The target is a tail assembly chaperone protein from an unclassified member of the Caudoviricetes, the tailed phages. The site considered here is mostly helical, bordered by a short strand and a loop near the end of the chain.

Target sequence: MGIGLGEVEIKLMNAAGELQPVTLKPSLRATKLLSRNEGGLMATAQQIMNLNLDTFVRVIDLGVGFTEKGKEGLDQRVYDTGLAELSAPLVRFVHILINGGKPPKDSGEVDDEGEAGGNS

The binder is a nanobody with three variable loops, CDR1 to CDR3, and it starts as: QVQLQESGGGLVQAGGSLRLSCAASGTLDNVVLEGWYRQAPGKEREFVATIFSSGFTLYADSVKGRFTISRDNAKNTVYLQMNSLKPEDTAVYYCAVFIETGNFSPYWGQGTQVTVSS

Predicted complex (target, then binder):
């Protein structure tokens, strides 16, 4: 399974009861559409952390780019997969959208108190 | 395995401050985010604050401007500075760590009680 830069793989339950890999791809379109919701991308991330089913479905839909037919029953698939199982990868995906489609640099490896990692 | 140890809860007067700590023991590879949730008696657990591995932060509207989440990476510890506390902040506060492995399962602490008296 090849995961491109900024892409996030999740697994979704299918009609046969099997978990299938699905790739969320960052895009300007997903960013624009989620930004137009009340509270923007920040609110989207908050709603995922609050386990809001409709937000999970919307983020996955926009990340995959389902057709109208392809997204039929997506809410059931997300429910069947489990919100707890999907929360972290979805929040990571929203964070990637906030960062322009690129994985964020991990500042926690250095120092998050506002001090730069200086050599001396 | 990761184990989370919460501390800093207690009883405080309205308008006062508390600082919660969540210390992680064990190996913390591939952390995506760390955060705080709370659950008041008779209510559902709700989001409070989170900090991404990049340092980016999110807050619930009810705590914005009063609470600050931060991380000390040398100690593998996440803090929640709670200022201007209100009786409605009374709850059990839970630390959570989300690790990106083959399974994005969260790790939860056991909770610490915060009680704000009027």
């Amino acid at each position: 399974m090849g995961i491109g830069l900024g892409e996030v793989e999740i697994k979704l339950m299918n009609a046969a009861g099997e978990l299938q890999p699905v790739t969320l791809k960052p895009s300007l379109r997903a960013t624009k559409l989620l930004s137009r919701n009340e509270g923007g991308l920040m609110a989207t991330a908050q709603q995922i952390m609050n386990l809001n089913l409709d937000t999970f479905v919307r983020v996955i839909d926009l990340g995959v780019g389902f057709t109208e037919k392809g997204k039929e029953g997506l809410d059931q698939r997300v429910y069947d997969t489990g919100l707890a199982e999907l929360s972290a990868p979805l929040v990571r995906f929203v964070h990637i959208l906030i960062n322009g489609g690129k994985p964020p640099k991990d500042s926690g490896e250095v120092d998050d108190e506002g001090e730069a990692g200086g050599n001396s | 395995q990761v184990q989370l140890q919460e501390s800093g809860g207690g009883l405080v007067q309205a308008g006062g401050s508390l600082r919660l700590s969540c210390a992680a023991s064990g190996t913390l590879d591939n952390v995506v985010l760390e955060g705080w949730y709370r659950q008041a008696p008779g209510k559902e657990r709700e989001f409070v604050a989170t900090i991404f591995s990049s340092g980016f932060t999110l807050y619930a509207d009810s705590v914005k401007g009063r609470f600050t989440i931060s991380r000390d990476n040398a100690k593998n510890t996440v803090y929640l500075q709670m200022n201007s506390l209100k009786p409605e902040d009374t709850a059990v506060y839970y630390c959570a760590v989300f690790i990106e492995t083959g399974n994005f399962s969260p790790y939860w602490g056991q909770g610490t009680q915060v009680t704000v008296s009027s």

Residues are numbered sequentially along each chain, not by an antibody scheme. All structures and binding effects here are computed, not measured, and may be mistaken. Each candidate makes edits to the current lead, the best binder so far, which at first is the starting design.

What happens with isoleucine in place of Val32 in CDR1 and histidine in place of Phe56 in CDR2? The starting design has no reliable placement on the target, so its residues have no assignable contacts.

Result: Predicted binding is weaker. This candidate also lacks a reliable placement, so no contact explains the loss, and the edits are dropped.

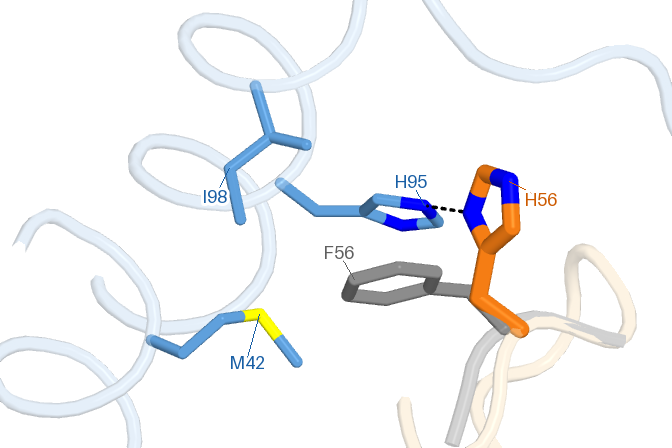
Histidine in place of Phe56 is shown with target Met42, His95 and Ile98, with the old side chain gray, the new one orange and target residues blue. Throughout, dashed lines are the polar contacts of just the one model drawn; some don't hold up in repeat predictions, and the text doesn't count them.

How does CDR2 respond to histidine in place of Thr57 and threonine in place of Leu58, neither of which has a known partner?

Result: The modelled interaction gets weaker. The loop is more polar, but its position on the target remains uncertain, and the starting design stays.

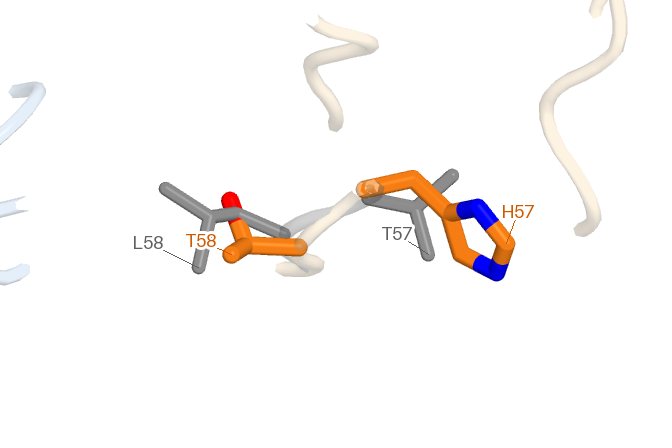
Histidine in place of Thr57 and threonine in place of Leu58, with the old binder overlaid on the new pose and no target residue near enough to draw.

What about isoleucine in place of Leu33, alanine in place of Leu58 and isoleucine in place of Phe104? Each loop receives an edit, again at residues without defined contacts.

Result: This is a poorer predicted binder and is set aside. It has less nonpolar surface, but without a settled pose the cause is unclear.

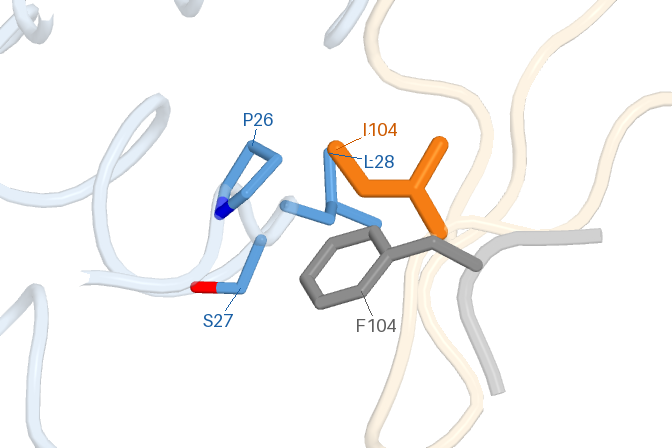
Isoleucine in place of Phe104 with target Pro26, Ser27 and Leu28, the old binder overlaid on the new pose.

What follows from asparagine in place of Phe52 and glutamine in place of Ser54, which put amides at CDR2 positions with unknown partners?

Result: Predicted binding is weaker, and neither edit is kept. No trustworthy interface emerges to show why.

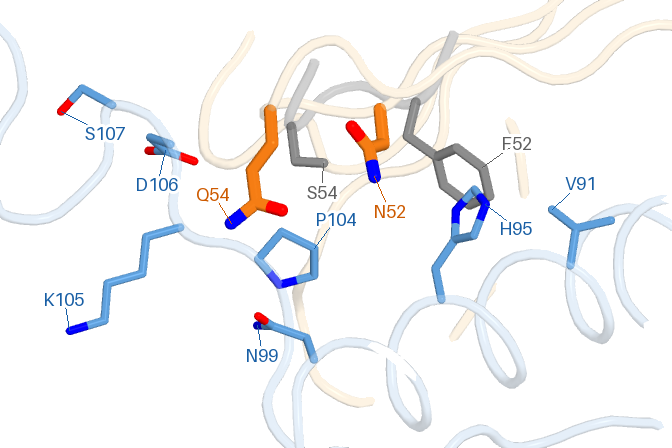
Asparagine in place of Phe52 and glutamine in place of Ser54, with target Val91, His95, Asn99 and Pro104 to Ser107.

How do smaller side chains fare, with alanine in place of Thr57 and threonine in place of Phe104? The old contacts are likewise undefined.

Result: The pair is predicted to be harmful and is discarded. The binder's placement is still too doubtful to interpret.

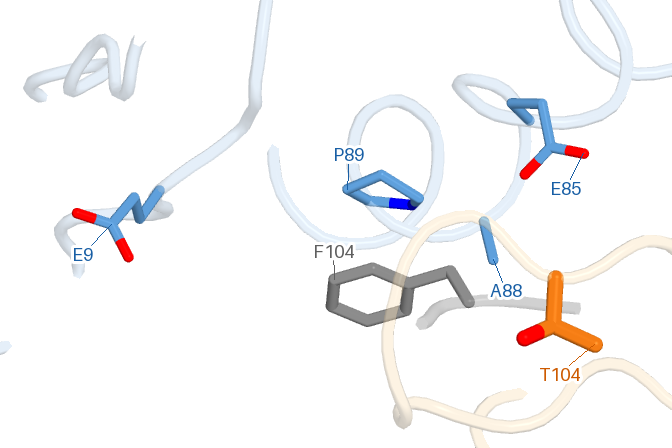
Threonine in place of Phe104, with target Glu9, Glu85, Ala88 and Pro89.

What comes of glycine in place of Phe56 and aspartate in place of Phe98, removing aromatic rings that have no assigned partners?

Result: The modelled interaction gets weaker, with no dependable pose to explain it. The starting design remains the current lead.

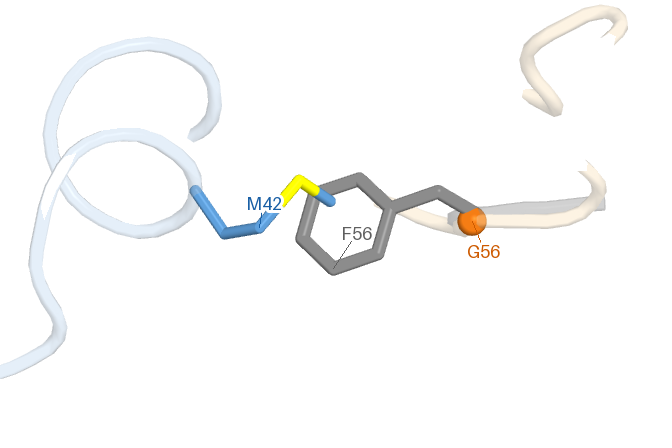
Glycine in place of Phe56 with target Met42, the old binder overlaid on the new pose.

What happens with leucine in place of Phe52 and isoleucine in place of Leu58? Both CDR2 positions, so far without defined contacts, change shape while staying nonpolar.

Result: Predicted binding is stronger, and this candidate becomes the current lead. The binder now has a well-defined pose, with Leu52 against target Val91 and His95, and Ile58 against target Met42, Ala45 and Gln46. These aliphatic shapes probably fit the largely nonpolar helical surface, though neither edit can be credited alone.

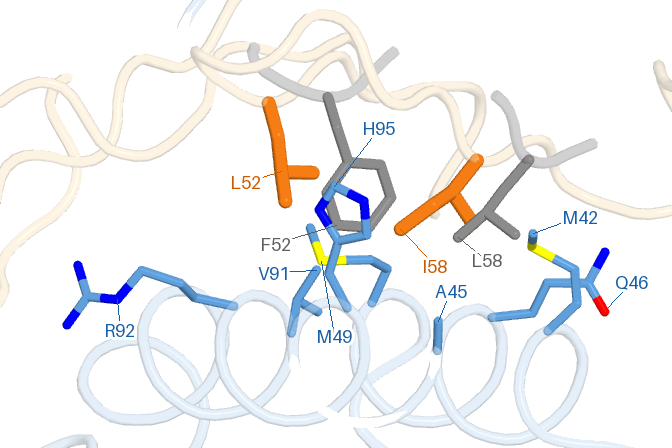
Leucine in place of Phe52 and isoleucine in place of Leu58, with target Met42, Ala45, Gln46, Met49, Val91, Arg92 and His95.

What is the effect of asparagine in place of Leu52 and tyrosine in place of Phe98? Leu52 rests on target Val91 and His95, and Phe98, in CDR3, on target Ala88.

Result: This is a far poorer predicted binder, and it is rejected. The defined pose is lost. An amide may be a poor substitute for leucine against valine, or the added hydroxyl at position 98 may crowd the helix.

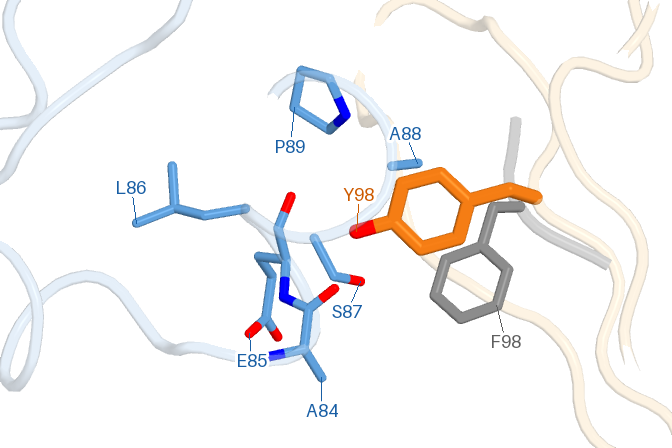
Tyrosine in place of Phe98 with target Ala84 to Pro89, the candidate overlaid on the earlier pose.

How does the binder take asparagine in place of Ser54 and threonine in place of Gly102? Ser54 lies against target Pro104 and hydrogen-bonds through its backbone to target Ser107, while Gly102 has no consistent partner.

Result: The modelled interaction gets much weaker, so the current lead stands. Placement becomes uncertain again. Either larger side chain might disturb its loop, especially threonine, which allows fewer backbone shapes than glycine.

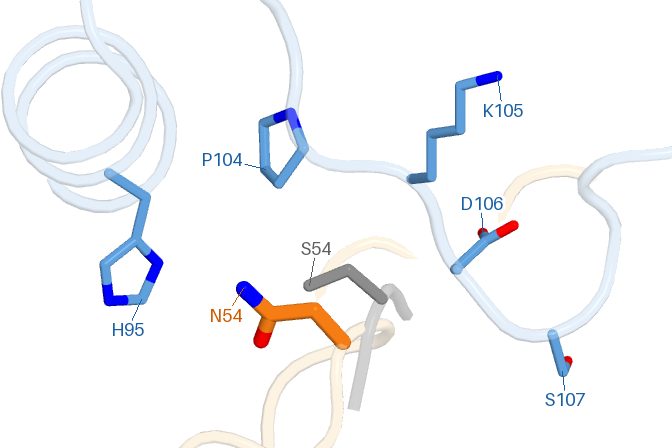
Asparagine in place of Ser54, with target His95 and Pro104 to Ser107.

What do tyrosine in place of Phe104 and arginine in place of Pro106 do in CDR3? Phe104 contacts target Glu85 and Pro89, while Pro106 only grazes target Ala84.

Result: Together they are predicted to be helpful, and both carry forward. Tyr104 sits against target Ala88 and Pro89 and hydrogen-bonds to target Arg92. Arg106 still only grazes target Ala84, and binder Leu33 loses contact with target Met49. A ring that both packs and hydrogen-bonds plausibly contributes, though its effect is not isolated.

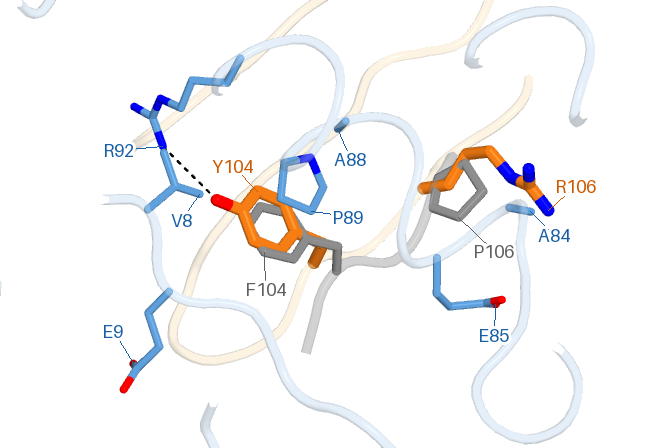
Tyrosine in place of Phe104 and arginine in place of Pro106, with target residues including Ala84, Glu85, Ala88, Pro89 and Arg92.

What changes with methionine in place of Leu33, serine in place of Gly102 and threonine in place of Asn103? In the current lead, Leu33 touches target Ala88, while Asn103 and the Gly102 backbone hydrogen-bond to target Lys11.

Result: This better predicted binder takes over as the current lead. Met33 spans target Met49, Ser87 and Ala88, Ser102 only brushes target Lys11, and Thr103 has no lasting contact. Binder Leu52 replaces binder Val32 against target Arg92, and Tyr104 trades target Ala88 for Glu85. Methionine's flexible reach between helices may outweigh the lost hydrogen bonds.

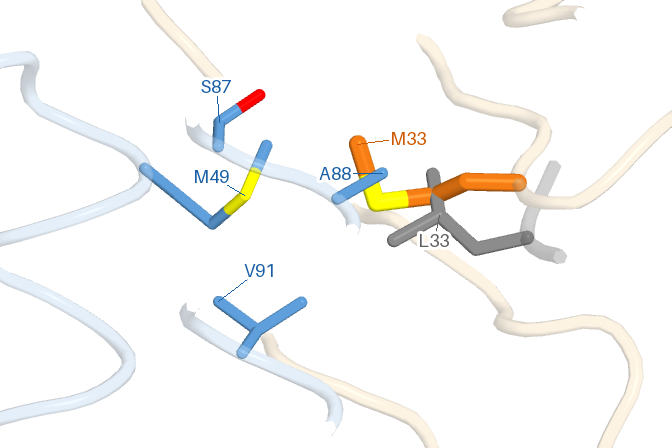
Methionine in place of Leu33, with target Met49, Ser87, Ala88 and Val91.

What about glycine in place of Asn30 and asparagine in place of Phe98? Asn30 has no regular partner, and Phe98 now only skims target Ala84 and Ser87.

Result: The modelled interaction gets stronger, and both edits stay. Gly30 makes no steady contact, but Asn98 hydrogen-bonds to the backbone of target Ala84. Binder Tyr104 gains packing against target Lys11 and Thr81, as does Arg106 against target Ala84. The compact amide may let CDR3 settle closer, although glycine could also contribute.

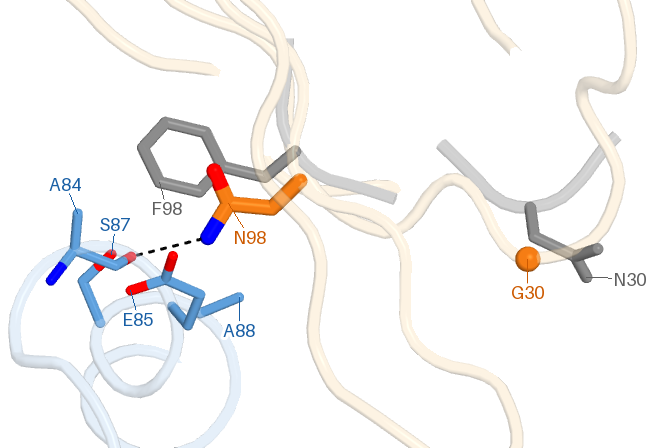
Glycine in place of Asn30 and asparagine in place of Phe98, with target Ala84, Glu85, Ser87 and Ala88.

How do tyrosine in place of Phe56 and phenylalanine in place of Ser102 fare? Phe56 nestles among target Met42, His95 and Ile98, while Ser102 lightly touches target Lys11.

Result: Predicted binding is far weaker, and the edits are dropped. No reliable pose remains. Burying a hydroxyl in a mostly nonpolar patch could be costly, or position 102 may lack room for a ring.

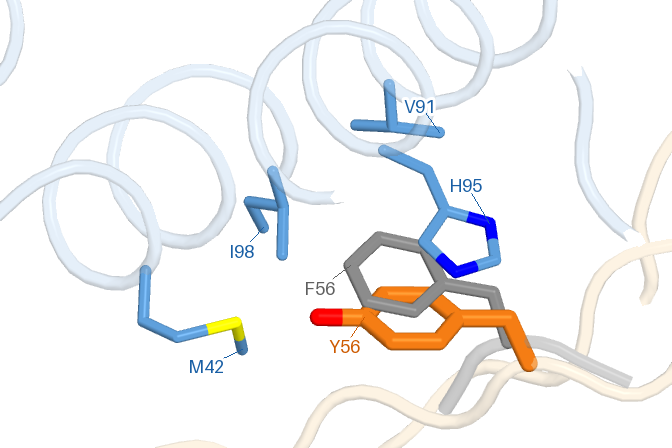
Tyrosine in place of Phe56 with target Met42, Val91, His95 and Ile98, the candidate overlaid on the earlier pose.

What follows from isoleucine in place of Val31 and isoleucine in place of Thr57? Val31 has no persistent contact, and Thr57 just reaches target Met42.

Result: Predicted binding is stronger, making this the current lead. Neither isoleucine holds on to the target, but binder Tyr37 gains a hydrogen bond to the backbone of target Met49, and Phe56 adds contact with target Ala45. The benefit seems indirect, perhaps through a shift in how the binder sits.

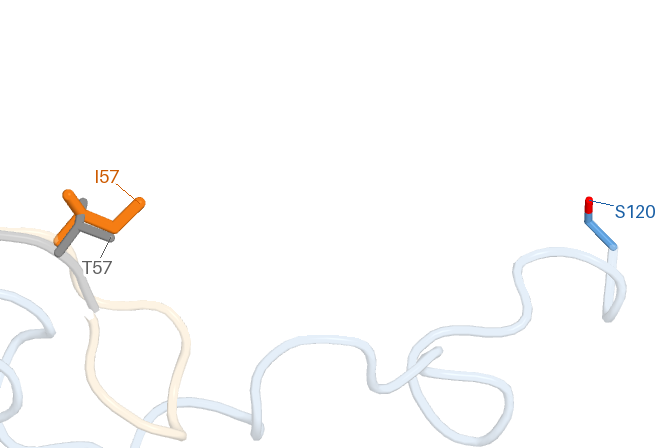
Isoleucine in place of Thr57, with target Ser120.

What happens with leucine in place of Ile99, serine in place of Thr101 and arginine in place of Ser105? None of these CDR3 residues touches the target consistently.

Result: The candidate is a poorer predicted binder and is not kept. The new residues also lack steady partners. Binder Ser54 gains a hydrogen bond to target His95, but binder Glu100 loses its salt bridge with target Arg92, and Tyr37 and Ser102 lose the hydrogen bonds they make in the current lead to target Met49 and Lys11. The edited positions may help shape the loop.

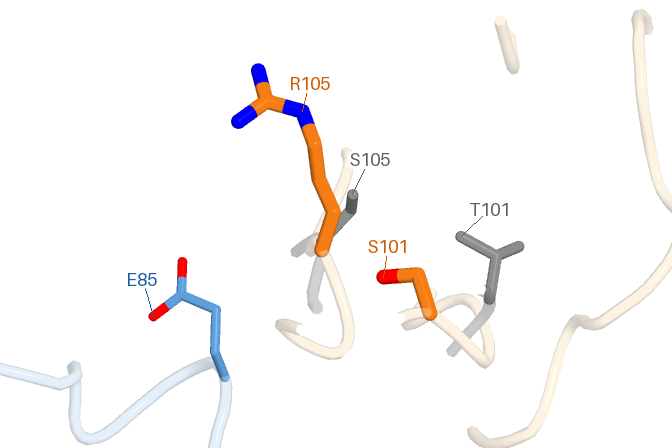
Serine in place of Thr101 and arginine in place of Ser105, with target Glu85.

What if Ser105 stays, with only leucine in place of Ile99 and serine in place of Thr101, both outside the steady contacts?

Result: This pair is also predicted to be harmful and is dropped, so the arginine is not needed for a loss. Neither new residue engages the target. The Glu100 salt bridge and Tyr37 hydrogen bond disappear again, and binder Tyr104 leaves target Pro89. Isoleucine and threonine branch close to the backbone, so one or both may brace CDR3 around Glu100.

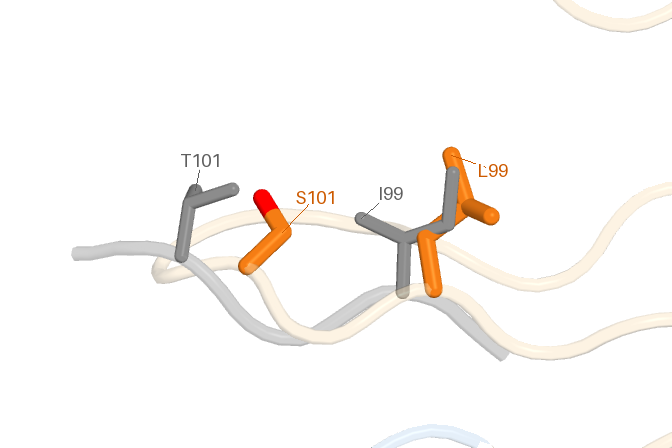
Leucine in place of Ile99 and serine in place of Thr101, with no target residue near enough to draw.

What is the effect of leucine in place of Ser53 and asparagine in place of Arg106? Ser53 brushes target Ser107, while Arg106 lies along target Ala84 and Glu85.

Result: The modelled interaction gets weaker, leaving the current lead unchanged. Leu53 touches target Gly108 and hydrogen-bonds through its backbone to target Ser107, while Ser54 and Phe56 gain contacts with target His95 and Val91. However, Asn106 hardly reaches arginine's partners, and binder Tyr37, Asn98 and Tyr104 lose target Met49, Ala88 and Thr81, respectively. Gains around CDR2 apparently fail to offset looser CDR3 packing.

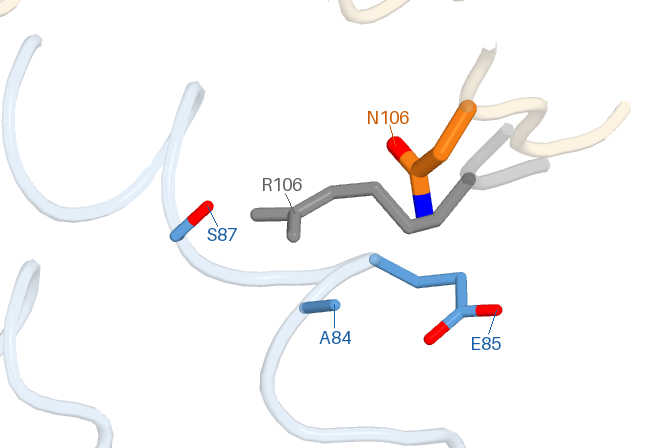
Asparagine in place of Arg106, with target Ala84, Glu85 and Ser87.

How does CDR3 respond to methionine in place of Asn98 and phenylalanine in place of Tyr104? Asn98 bonds to the target backbone at Ala84 and touches Ala88. Tyr104 bonds to it at Lys11 and packs against target Lys11, Thr81, Glu85, Leu86 and Pro89.

Result: Predicted binding is much weaker, and both edits are rejected. Met98 finds no steady partner, and Phe104 keeps only target Glu85. Binder Met33, Tyr37 and Arg106 also lose contacts, although Ser54 bonds to target His95. The amide and hydroxyl probably anchor CDR3 to the target backbone, but their shares cannot be separated.

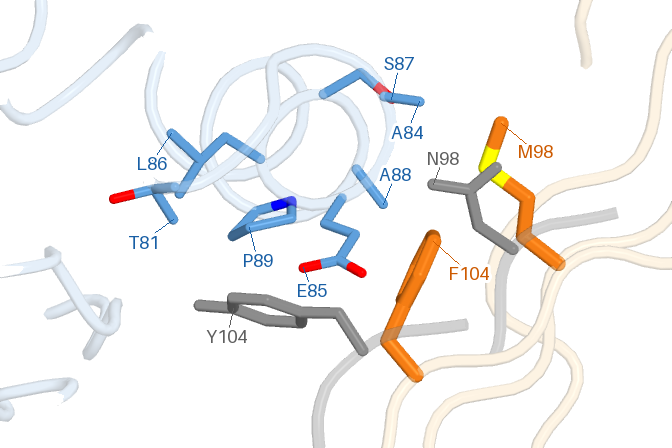
Methionine in place of Asn98 and phenylalanine in place of Tyr104, with target Thr81 and Ala84 to Pro89.

What comes of arginine in place of Ser54 and threonine in place of Asn98? Ser54 skims target His95 and Pro104 to Ser107, while Asn98 engages target Ala84 and Ala88.

Result: This is a poorer predicted binder, so the current lead holds. Arg54 packs against target Pro104, bonds to its backbone and forms a salt bridge with target Asp106. Thr98, however, only grazes target Ala88 and lacks asparagine's hydrogen bond. Binder Tyr104 gains target Ala88, but both it and Tyr37 lose their bonds to the target backbone, and Met33 loses target Ser87. A salt bridge to a loop may be worth less than those anchors.

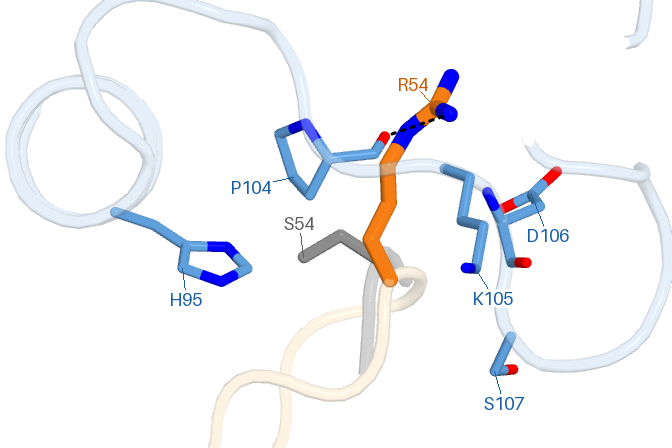
Arginine in place of Ser54, with target His95 and Pro104 to Ser107.

The best design overall is the candidate that introduces Ile31 and Ile57, and it also carries Gly30, Met33, Leu52, Ile58, Asn98, Ser102, Thr103, Tyr104 and Arg106. It is a far better predicted binder than the start, with a confidently modelled interface.

Final sequence: QVQLQESGGGLVQAGGSLRLSCAASGTLDGIVMEGWYRQAPGKEREFVATILSSGFIIYADSVKGRFTISRDNAKNTVYLQMNSLKPEDTAVYYCAVNIETSTYSRYWGQGTQVTVSS

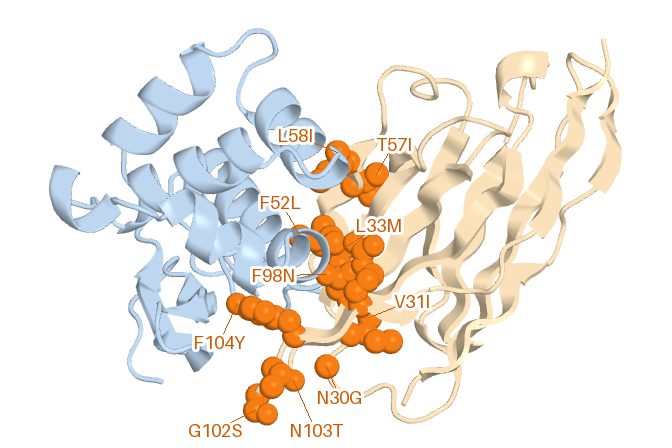
The whole final complex, with the target pale blue, the binder pale orange and side chains that differ from the start as orange spheres.

Against this target, the predictions favor a nonpolar core across the helices. Binder Leu52 and Ile58 supply aliphatic packing around target Val91, Phe56 sets a plain aromatic ring against target Met42, Ala45, His95 and Ile98, and flexible Met33 reaches from target Met49 to Ala88. Binder Phe47, Thr50 and Tyr37 also gather around target Met49, while Asp61 and the Tyr59 backbone hydrogen-bond to target Gln46.

In CDR3, they favor well-placed polar groups: a compact amide at 98 for the backbone of target Ala84, an acid at 100 for target Arg92, and a small residue at 102 and tyrosine at 104 for target Lys11. A long side chain, arginine, suits position 106 beside target Ala84 and Glu85.

Because the edits come in groups, the cautions are inferences. The predictions argue against a polar residue at binder position 52, a hydroxyl on the ring at 56, bulk at 102, and removal of the hydrogen-bonding groups at 98 and 104. They also favor keeping Ile99 and Thr101 despite their lack of contacts, and preserving CDR3's hold over gaining contacts with the target's outlying loop.